# Tuning a Minibinder Against 5-Hydroxyisourate Hydrolase

The target is bacterial 5-hydroxyisourate hydrolase.

Target sequence: MASLTTHILDTANGVPAAGVTIEIVKVSGEKRVTLRTIKTNDDGRTDAPVLAGDQCIPGVYELVFHIGDYFRNRKTDPDPSIFLDTIPVQFIISSEDEHYHVPLLASPWSYSTYRGS

Starting binder sequence: MPMSDAELRRELERALDRAYYEPDPARRRRMYGLAATAWGYLSGVRGDRERAERAYRELAEELRRQ

In silico complex, binder last:
């Protein structure tokens, strides 16, 4: 069975991004269905895979990371410049048996993502 | 011998993937912090090349101590 995991690093502060709200969306044609809304733990990871088992089937998916809320809630930044708000990352799951890891490295002004292992 | 920014990025991606599977939470958090420091340079947020390379070298050392 395929599985989907993520983790988020706060590259501005050099720490895992804890408490980030993530939506996982299934996209089918023009239809978008939010399957789950979760938050990252203290390690910037989710406690369980974002999708696993019979919920992780081939298709088009989108992770929506609420990074702006995260940076606004950090009380150590007296006047944060807020540019990025939500970060949508759309990708394809094409295998029923592969593990998909989609990390996010984010600051208030830029982000990077890639398919990890 | 200094790595290019592109090489550093690729090595950090590989290191982050390995760190994700580290079972000890304290080691994992240290590795994440080192990776984030190096990535701050690559993204133009903070730090400089020398600091980023030091952070990467420490991360690689942590990964070798399996």
């Amino acid at each position: 069975m395929a599985s989907l995991t993520t983790h988020i690093l706060d590259t501005a502060n050099g720490v895992p991004a804890a408490g980030v709200t993530i939506e996982i969306v299934k996209v089918s044609g023009e239809k978008r269905v939010t399957l789950r809304t979760i938050k990252t733990n203290d390690d910037g990871r989710t406690d369980a895979p974002v999708l696993a088992g019979d919920q992780c089937i081939p298709g088009v998916y989108e992770l929506v990371f609420h990074i702006g809320d995260y940076f606004r809630n950090r009380k150590t930044d007296p006047d944060p410049s807020i540019f990025l708000d939500t970060i949508p990352v759309q990708f394809i799951i094409s295998s029923e048996d592969e593990h998909y890891h989609v990390p996010l490295l984010a600051s208030p002004w830029s982000y990077s993502t890639y398919r990890g292992s | 011998m200094p790595m290019s920014d592109a090489e550093l990025r690729r090595e950090l991606e590989r290191a982050l993937d390995r760190a994700y599977y580290e079972p000890d939470p304290a080691r994992r958090r240290r590795m994440y912090g080192l990776a984030a420091t190096a990535w701050g340079y690559l993204s133009g947020v903070r730090g400089d090349r020398e600091r980023a390379e030091r952070a990467y070298r420490e991360l690689a050392e942590e990964l070798r101590r399996q």

All structures and changes in binding described here are a model's predictions for each variant, not measurements.

## Polar contacts of the second helix and the following loop

The first mutant, R28K in the binder's second helix, ranks lower than the starting design. Arg28 forms a salt bridge with target Asp43 and lies against target Arg45 despite their like charges. Lysine keeps the positive charge, but the model cannot place this mutant reliably, so its contacts are uncertain. Arginine's flat guanidinium group may suit a site that offers both an acid to pair with and another arginine to stack against. Arg28 stays.

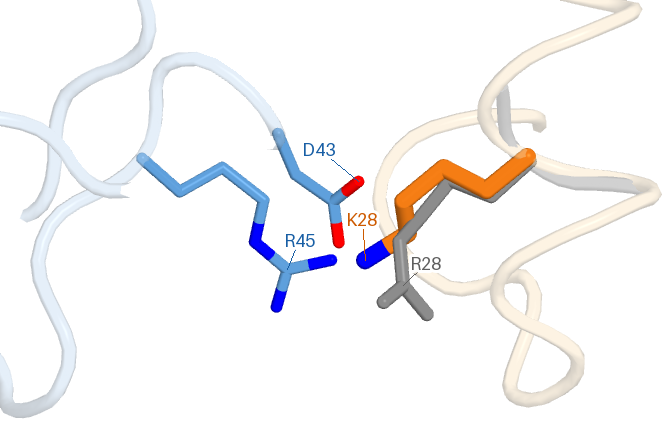
R28K, laid onto the earlier design's pose, beside target Asp43 and Arg45, with the old side chain in gray, the new one in orange and target residues in blue. Only one of the repeated predictions is pictured each time, with dashes for its possible hydrogen bonds; only those that persist from model to model count as bonds in the text.

R46Q, in the loop after the second helix, leaves the ranking essentially unchanged. Binder Arg46 donates a hydrogen bond to the backbone of target Ala12, whereas glutamine only grazes target Thr11 and Ala12. That bond appears to contribute little. The parent sequence, meaning the best design so far, is retained, as it is after any tie.

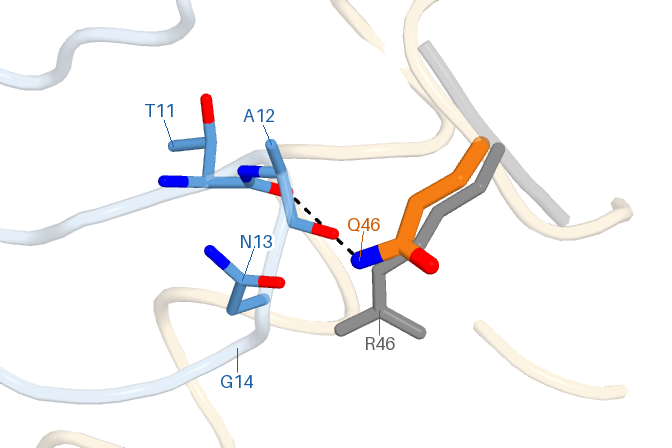
R46Q beside target Thr11, Ala12, Asn13 and Gly14.

## Along the first and second helices

In the first helix, E13I is computed to be neutral. Isoleucine rests against target Tyr114 as glutamate does, while binder Asp17 loses its hydrogen bond to the backbone of target Ser117. Making this position hydrophobic brings no net gain, and the mutation is dropped.

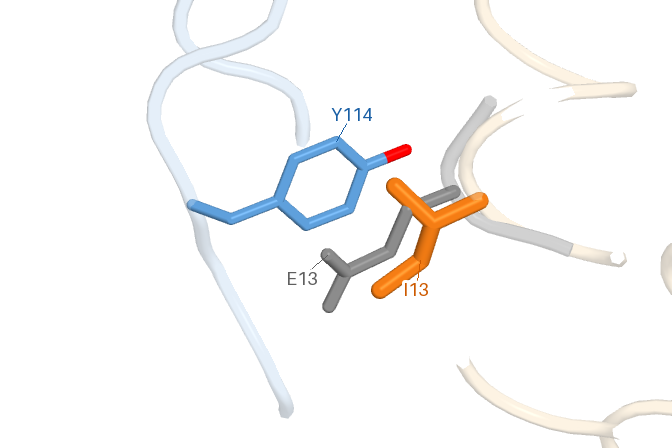
E13I next to target Tyr114.

The G40S mutant, altered in the second helix, ranks level with the parent sequence. Glycine only brushes target Thr11, and serine adds a hydrogen bond to that residue's backbone. A hydroxyl must give up bonds to water to make such a contact, which may cancel the benefit. Gly40 is kept.

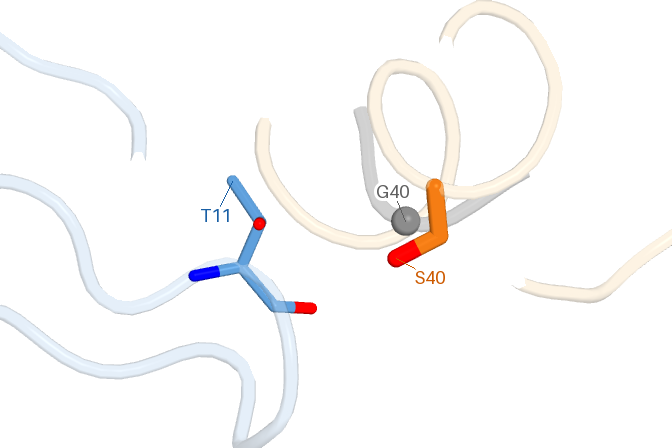
G40S next to target Thr11.

Y21Q, in the first helix, makes no appreciable difference to the ranking. Binder Tyr21 hydrogen-bonds to target His99 and to the backbone of target Ser117, and also leans on that serine. The shorter glutamine makes no lasting contact with the target. Tyrosine remains in the parent sequence, although its interactions seem dispensable.

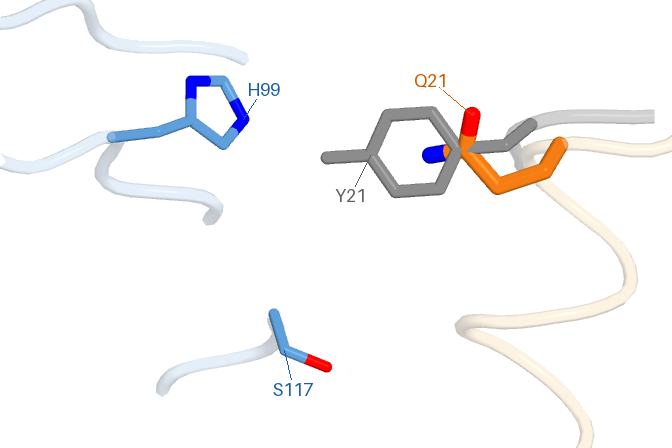
Y21Q with target His99 and Ser117.

With E13Q, the ranking again holds steady. Glutamine has roughly the shape of glutamate without the charge, and it preserves the contact with target Tyr114. Binder Asp17 gains a hydrogen bond to that tyrosine, while binder Tyr21 no longer rests on target Ser117. Removing the negative charge is evidently not enough to help, and the mutant is set aside.

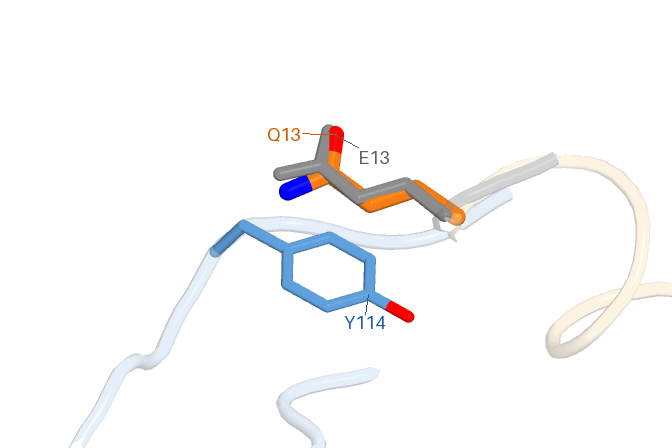
E13Q next to target Tyr114.

The E13K mutant ranks far higher and becomes the parent sequence. Lysine still lies against target Tyr114, and elsewhere binder Tyr32 gains a hydrogen bond to target Arg45. Since neither isoleucine nor glutamine helps here, the gain plausibly comes from a positive charge on a long, flexible chain. Such a side chain can lay its methylene groups along an aromatic ring and bring its amine near the ring's face, although the contacts alone do not establish that geometry.

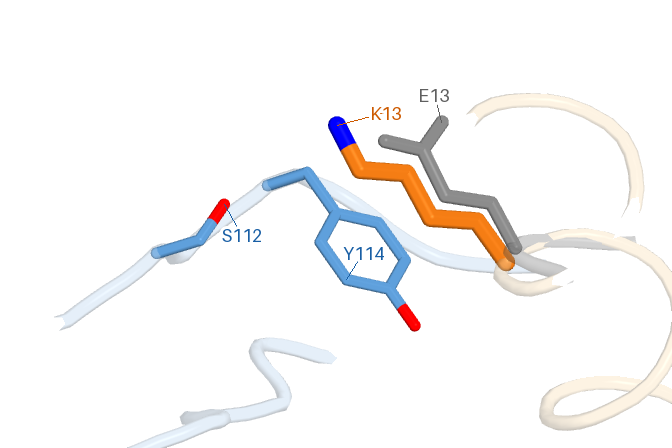
E13K with target Ser112 and Tyr114.

## The third helix and the adjoining loop

R49P, in the binder's third helix, is computed to be favorable and is carried forward with Lys13. Neither arginine nor proline has a persistent contact with the target, so the effect is probably indirect. In the neighboring loop, binder Val45 gains a contact with target Trp109. Proline restricts the backbone and is often well accommodated near the start of a helix, so it may help set the loop's position.

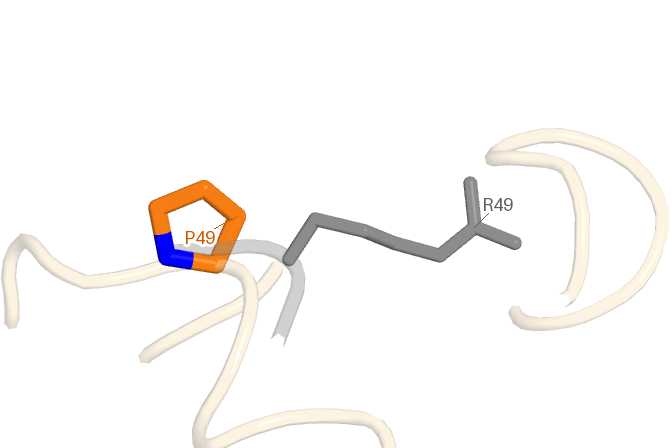
R49P, with no target residue close enough to be drawn.

## The first helix near target Tyr114 and Leu9

K13F ranks far below the parent sequence. Phenylalanine keeps the contact with target Tyr114 and also reaches target Leu105, while the hydrogen bond between binder Tyr32 and target Arg45 disappears. The extra hydrophobic contact does not make up for losing lysine, which supports the inference that positive charge matters here. Lys13 stays.

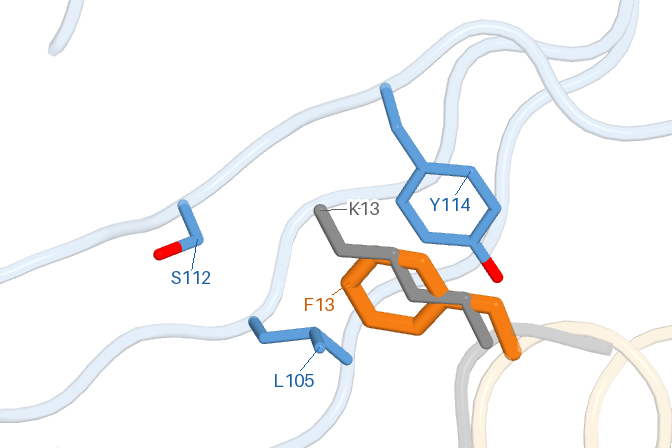
K13F with target Leu105, Ser112 and Tyr114.

One helical turn along, L16I is computed to be neutral. Binder Leu16 touches target Leu9, and its isomer isoleucine touches target Leu105 as well. This mutant also loses the hydrogen bond from binder Tyr32 to target Arg45, without penalty, so that bond is unlikely to explain the large effects at binder position 13. Leucine is retained.

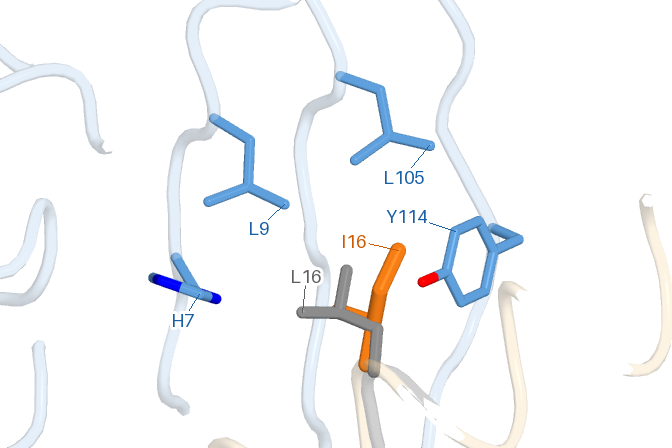
L16I among target His7, Leu9, Leu105 and Tyr114.

L16S likewise ranks alongside the parent sequence and is not adopted. The small, polar serine gives up target Leu9 and only skims target Tyr114. Binder Trp39 loses its contacts with target Thr11 and Ser112, and binder Val45 parts from target Trp109. Meanwhile, binder Asp17 and Tyr21 gain hydrogen bonds to target Tyr114 and His99, respectively. These polar gains may offset the lost packing, and they show that an unchanged ranking can conceal a rearranged interface.

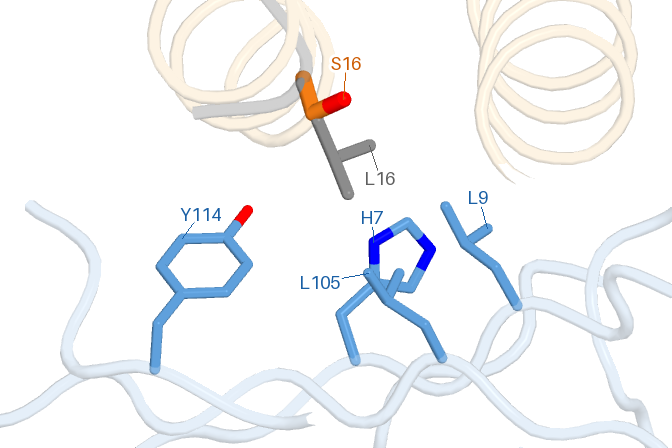
L16S among target His7, Leu9, Leu105 and Tyr114.

## The loop and the face of the second helix

The loop mutation V45T has no clear effect on the ranking. Binder Val45 sits against target Ala12, Ser107 and Trp109. Threonine, similar in shape but with a hydroxyl replacing one methyl group, holds none of these contacts. Binder Arg46 also loses its bond to the backbone of target Ala12, while binder Arg29 gains a contact with target Asp42. Valine stays, but the loop's contacts appear to be replaceable.

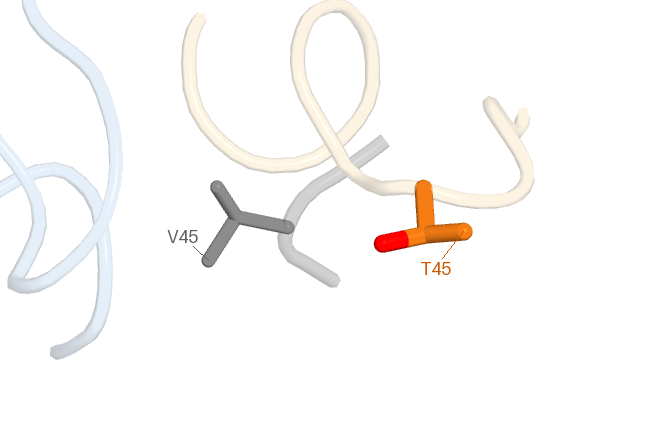
V45T, with the old binder laid onto the new pose and no target residue near enough to be drawn.

In the second helix, Y32E is computed to be strongly unfavorable and is discarded. Binder Tyr32 spreads across target His7, Leu9, Pro16, Asp43 and Arg45, and hydrogen-bonds to the last of these. Glutamate keeps the histidine contact and forms a salt bridge with the arginine. However, binder Tyr20 loses both its contact with target His7 and its backbone hydrogen bond to target Arg45, and packing shifts around binder Leu16 and Ala36. A carboxylate may be costly to bury near target Asp43, or it may draw the arginine away from binder Tyr20. A new salt bridge has to be weighed against what it disturbs.

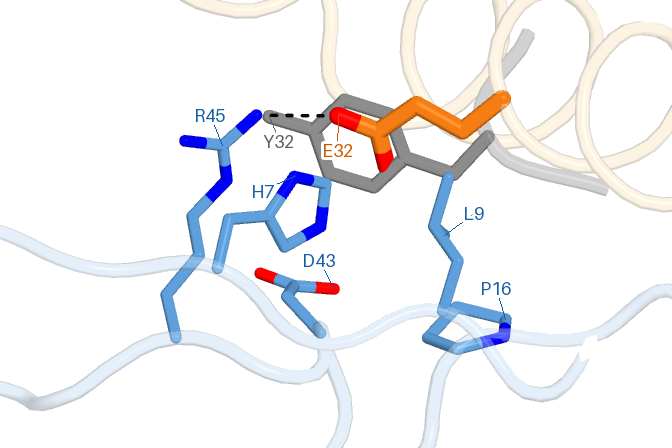
Y32E with target His7, Leu9, Pro16, Asp43 and Arg45.

Back in the loop, R46H ranks about the same as the parent sequence. Histidine loses the hydrogen bond to the backbone of target Ala12 and finds no stable partner, and binder Val45 comes away from target Ala12, Ser107 and Trp109. Together with R46Q and V45T, this suggests that predicted binding depends little on these loop contacts. Arg46 is kept.

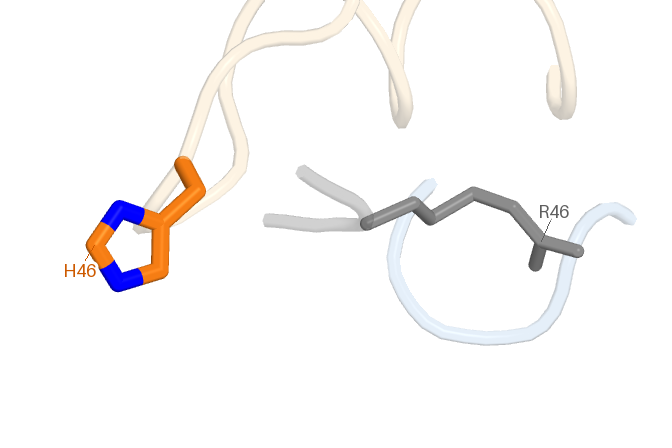
R46H, with the old binder laid onto the new pose and no target residue near enough to be drawn.

Y32A ranks higher and joins Lys13 and Pro49 in the parent sequence. Of the broad surface that tyrosine covers, alanine touches only target Pro16. Elsewhere, binder Arg29 settles against target Asp43, and binder Asp17 gains a hydrogen bond to target Tyr114. A smaller side chain may let both helices seat more comfortably. Because alanine and glutamate both remove the ring, the penalty for Y32E probably comes from what glutamate introduces.

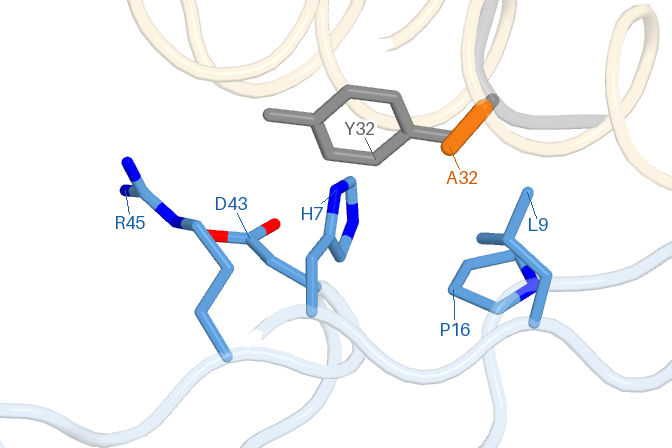
Y32A with target His7, Leu9, Pro16, Asp43 and Arg45.

A turn farther along the same helix, A36L ranks far lower. Binder Ala36 fits against target Leu9, Gly14 and Val15, and leucine adds target Thr11 to these. Binder Leu16 and Asp17 also pick up contacts with target Leu105 and Ser117, respectively. Yet both interactions gained with Y32A vanish, as does the contact between binder Ala32 and target Pro16. The larger side chain probably acts as a wedge where the helix approaches the target closely, so Ala36 stays.

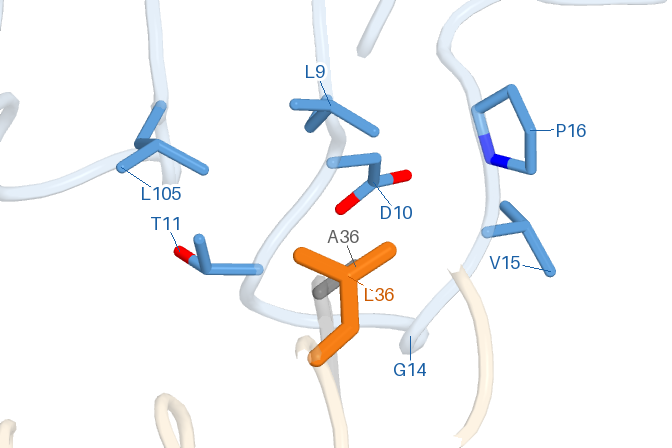
A36L with nearby target residues, including Leu9, Thr11, Gly14, Val15 and Pro16.

## The first helix at the target's C-terminus

Y21K is computed to be neutral. Lysine keeps a hydrogen bond to the backbone of target Ser117 but loses the one that tyrosine makes to target His99. As with Y21Q, the position tolerates a quite different polar side chain, and the parent sequence is unchanged.

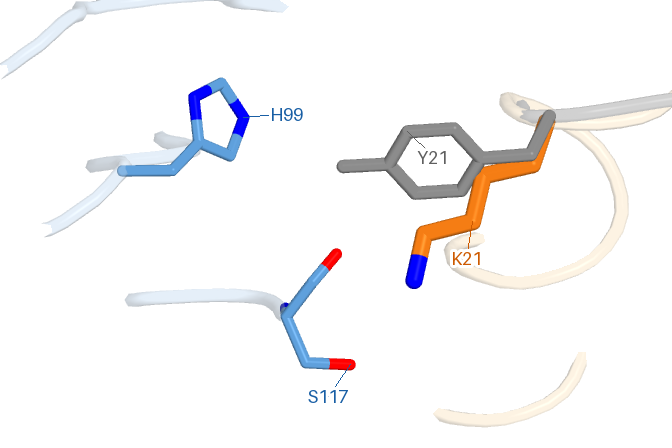
Y21K with target His99 and Ser117.

## The interface as a whole

The best design carries E13K, Y32A and R49P. It ranks far higher than the starting design, and its interface is predicted with confidence.

Final binder sequence: MPMSDAELRRELKRALDRAYYEPDPARRRRMAGLAATAWGYLSGVRGDPERAERAYRELAEELRRQ

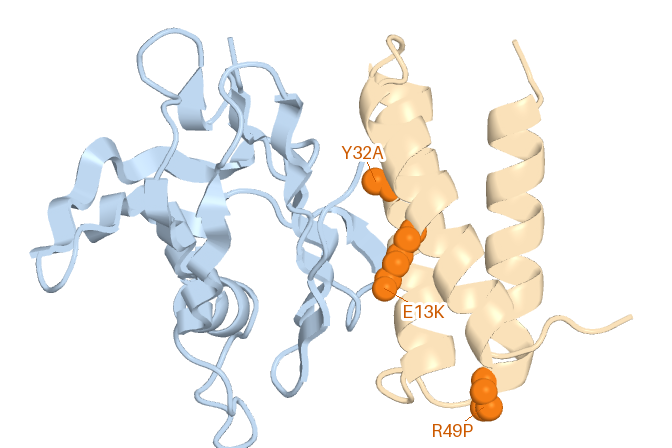
The final complex, with the target in pale blue, the binder in pale orange and the side chains that differ from the start as orange spheres.

The predictions favor a binder that engages this target mainly through its first two helices. At binder position 13, facing target Tyr114, they prefer lysine to the acidic, neutral polar and hydrophobic residues tried. At position 28 they prefer arginine to lysine beside target Asp43 and Arg45, though the structural reason is uncertain. Binder positions 32 and 36 do best with alanine, which suggests that the target's Gly14 to Pro16 stretch suits a low, uncharged surface. Away from the interface, proline is favored at binder position 49.

Binder Asp17, Tyr20, Arg29 and Trp39 also contact the target in the model, but none is mutated, so their requirements remain untested. Binder positions 16, 21, 40, 45 and 46 accept the substitutions tried without clear gain or loss. The predictions argue most strongly against phenylalanine in place of Lys13, an acid at position 32 and added bulk at position 36, even though each creates a new interaction with the target.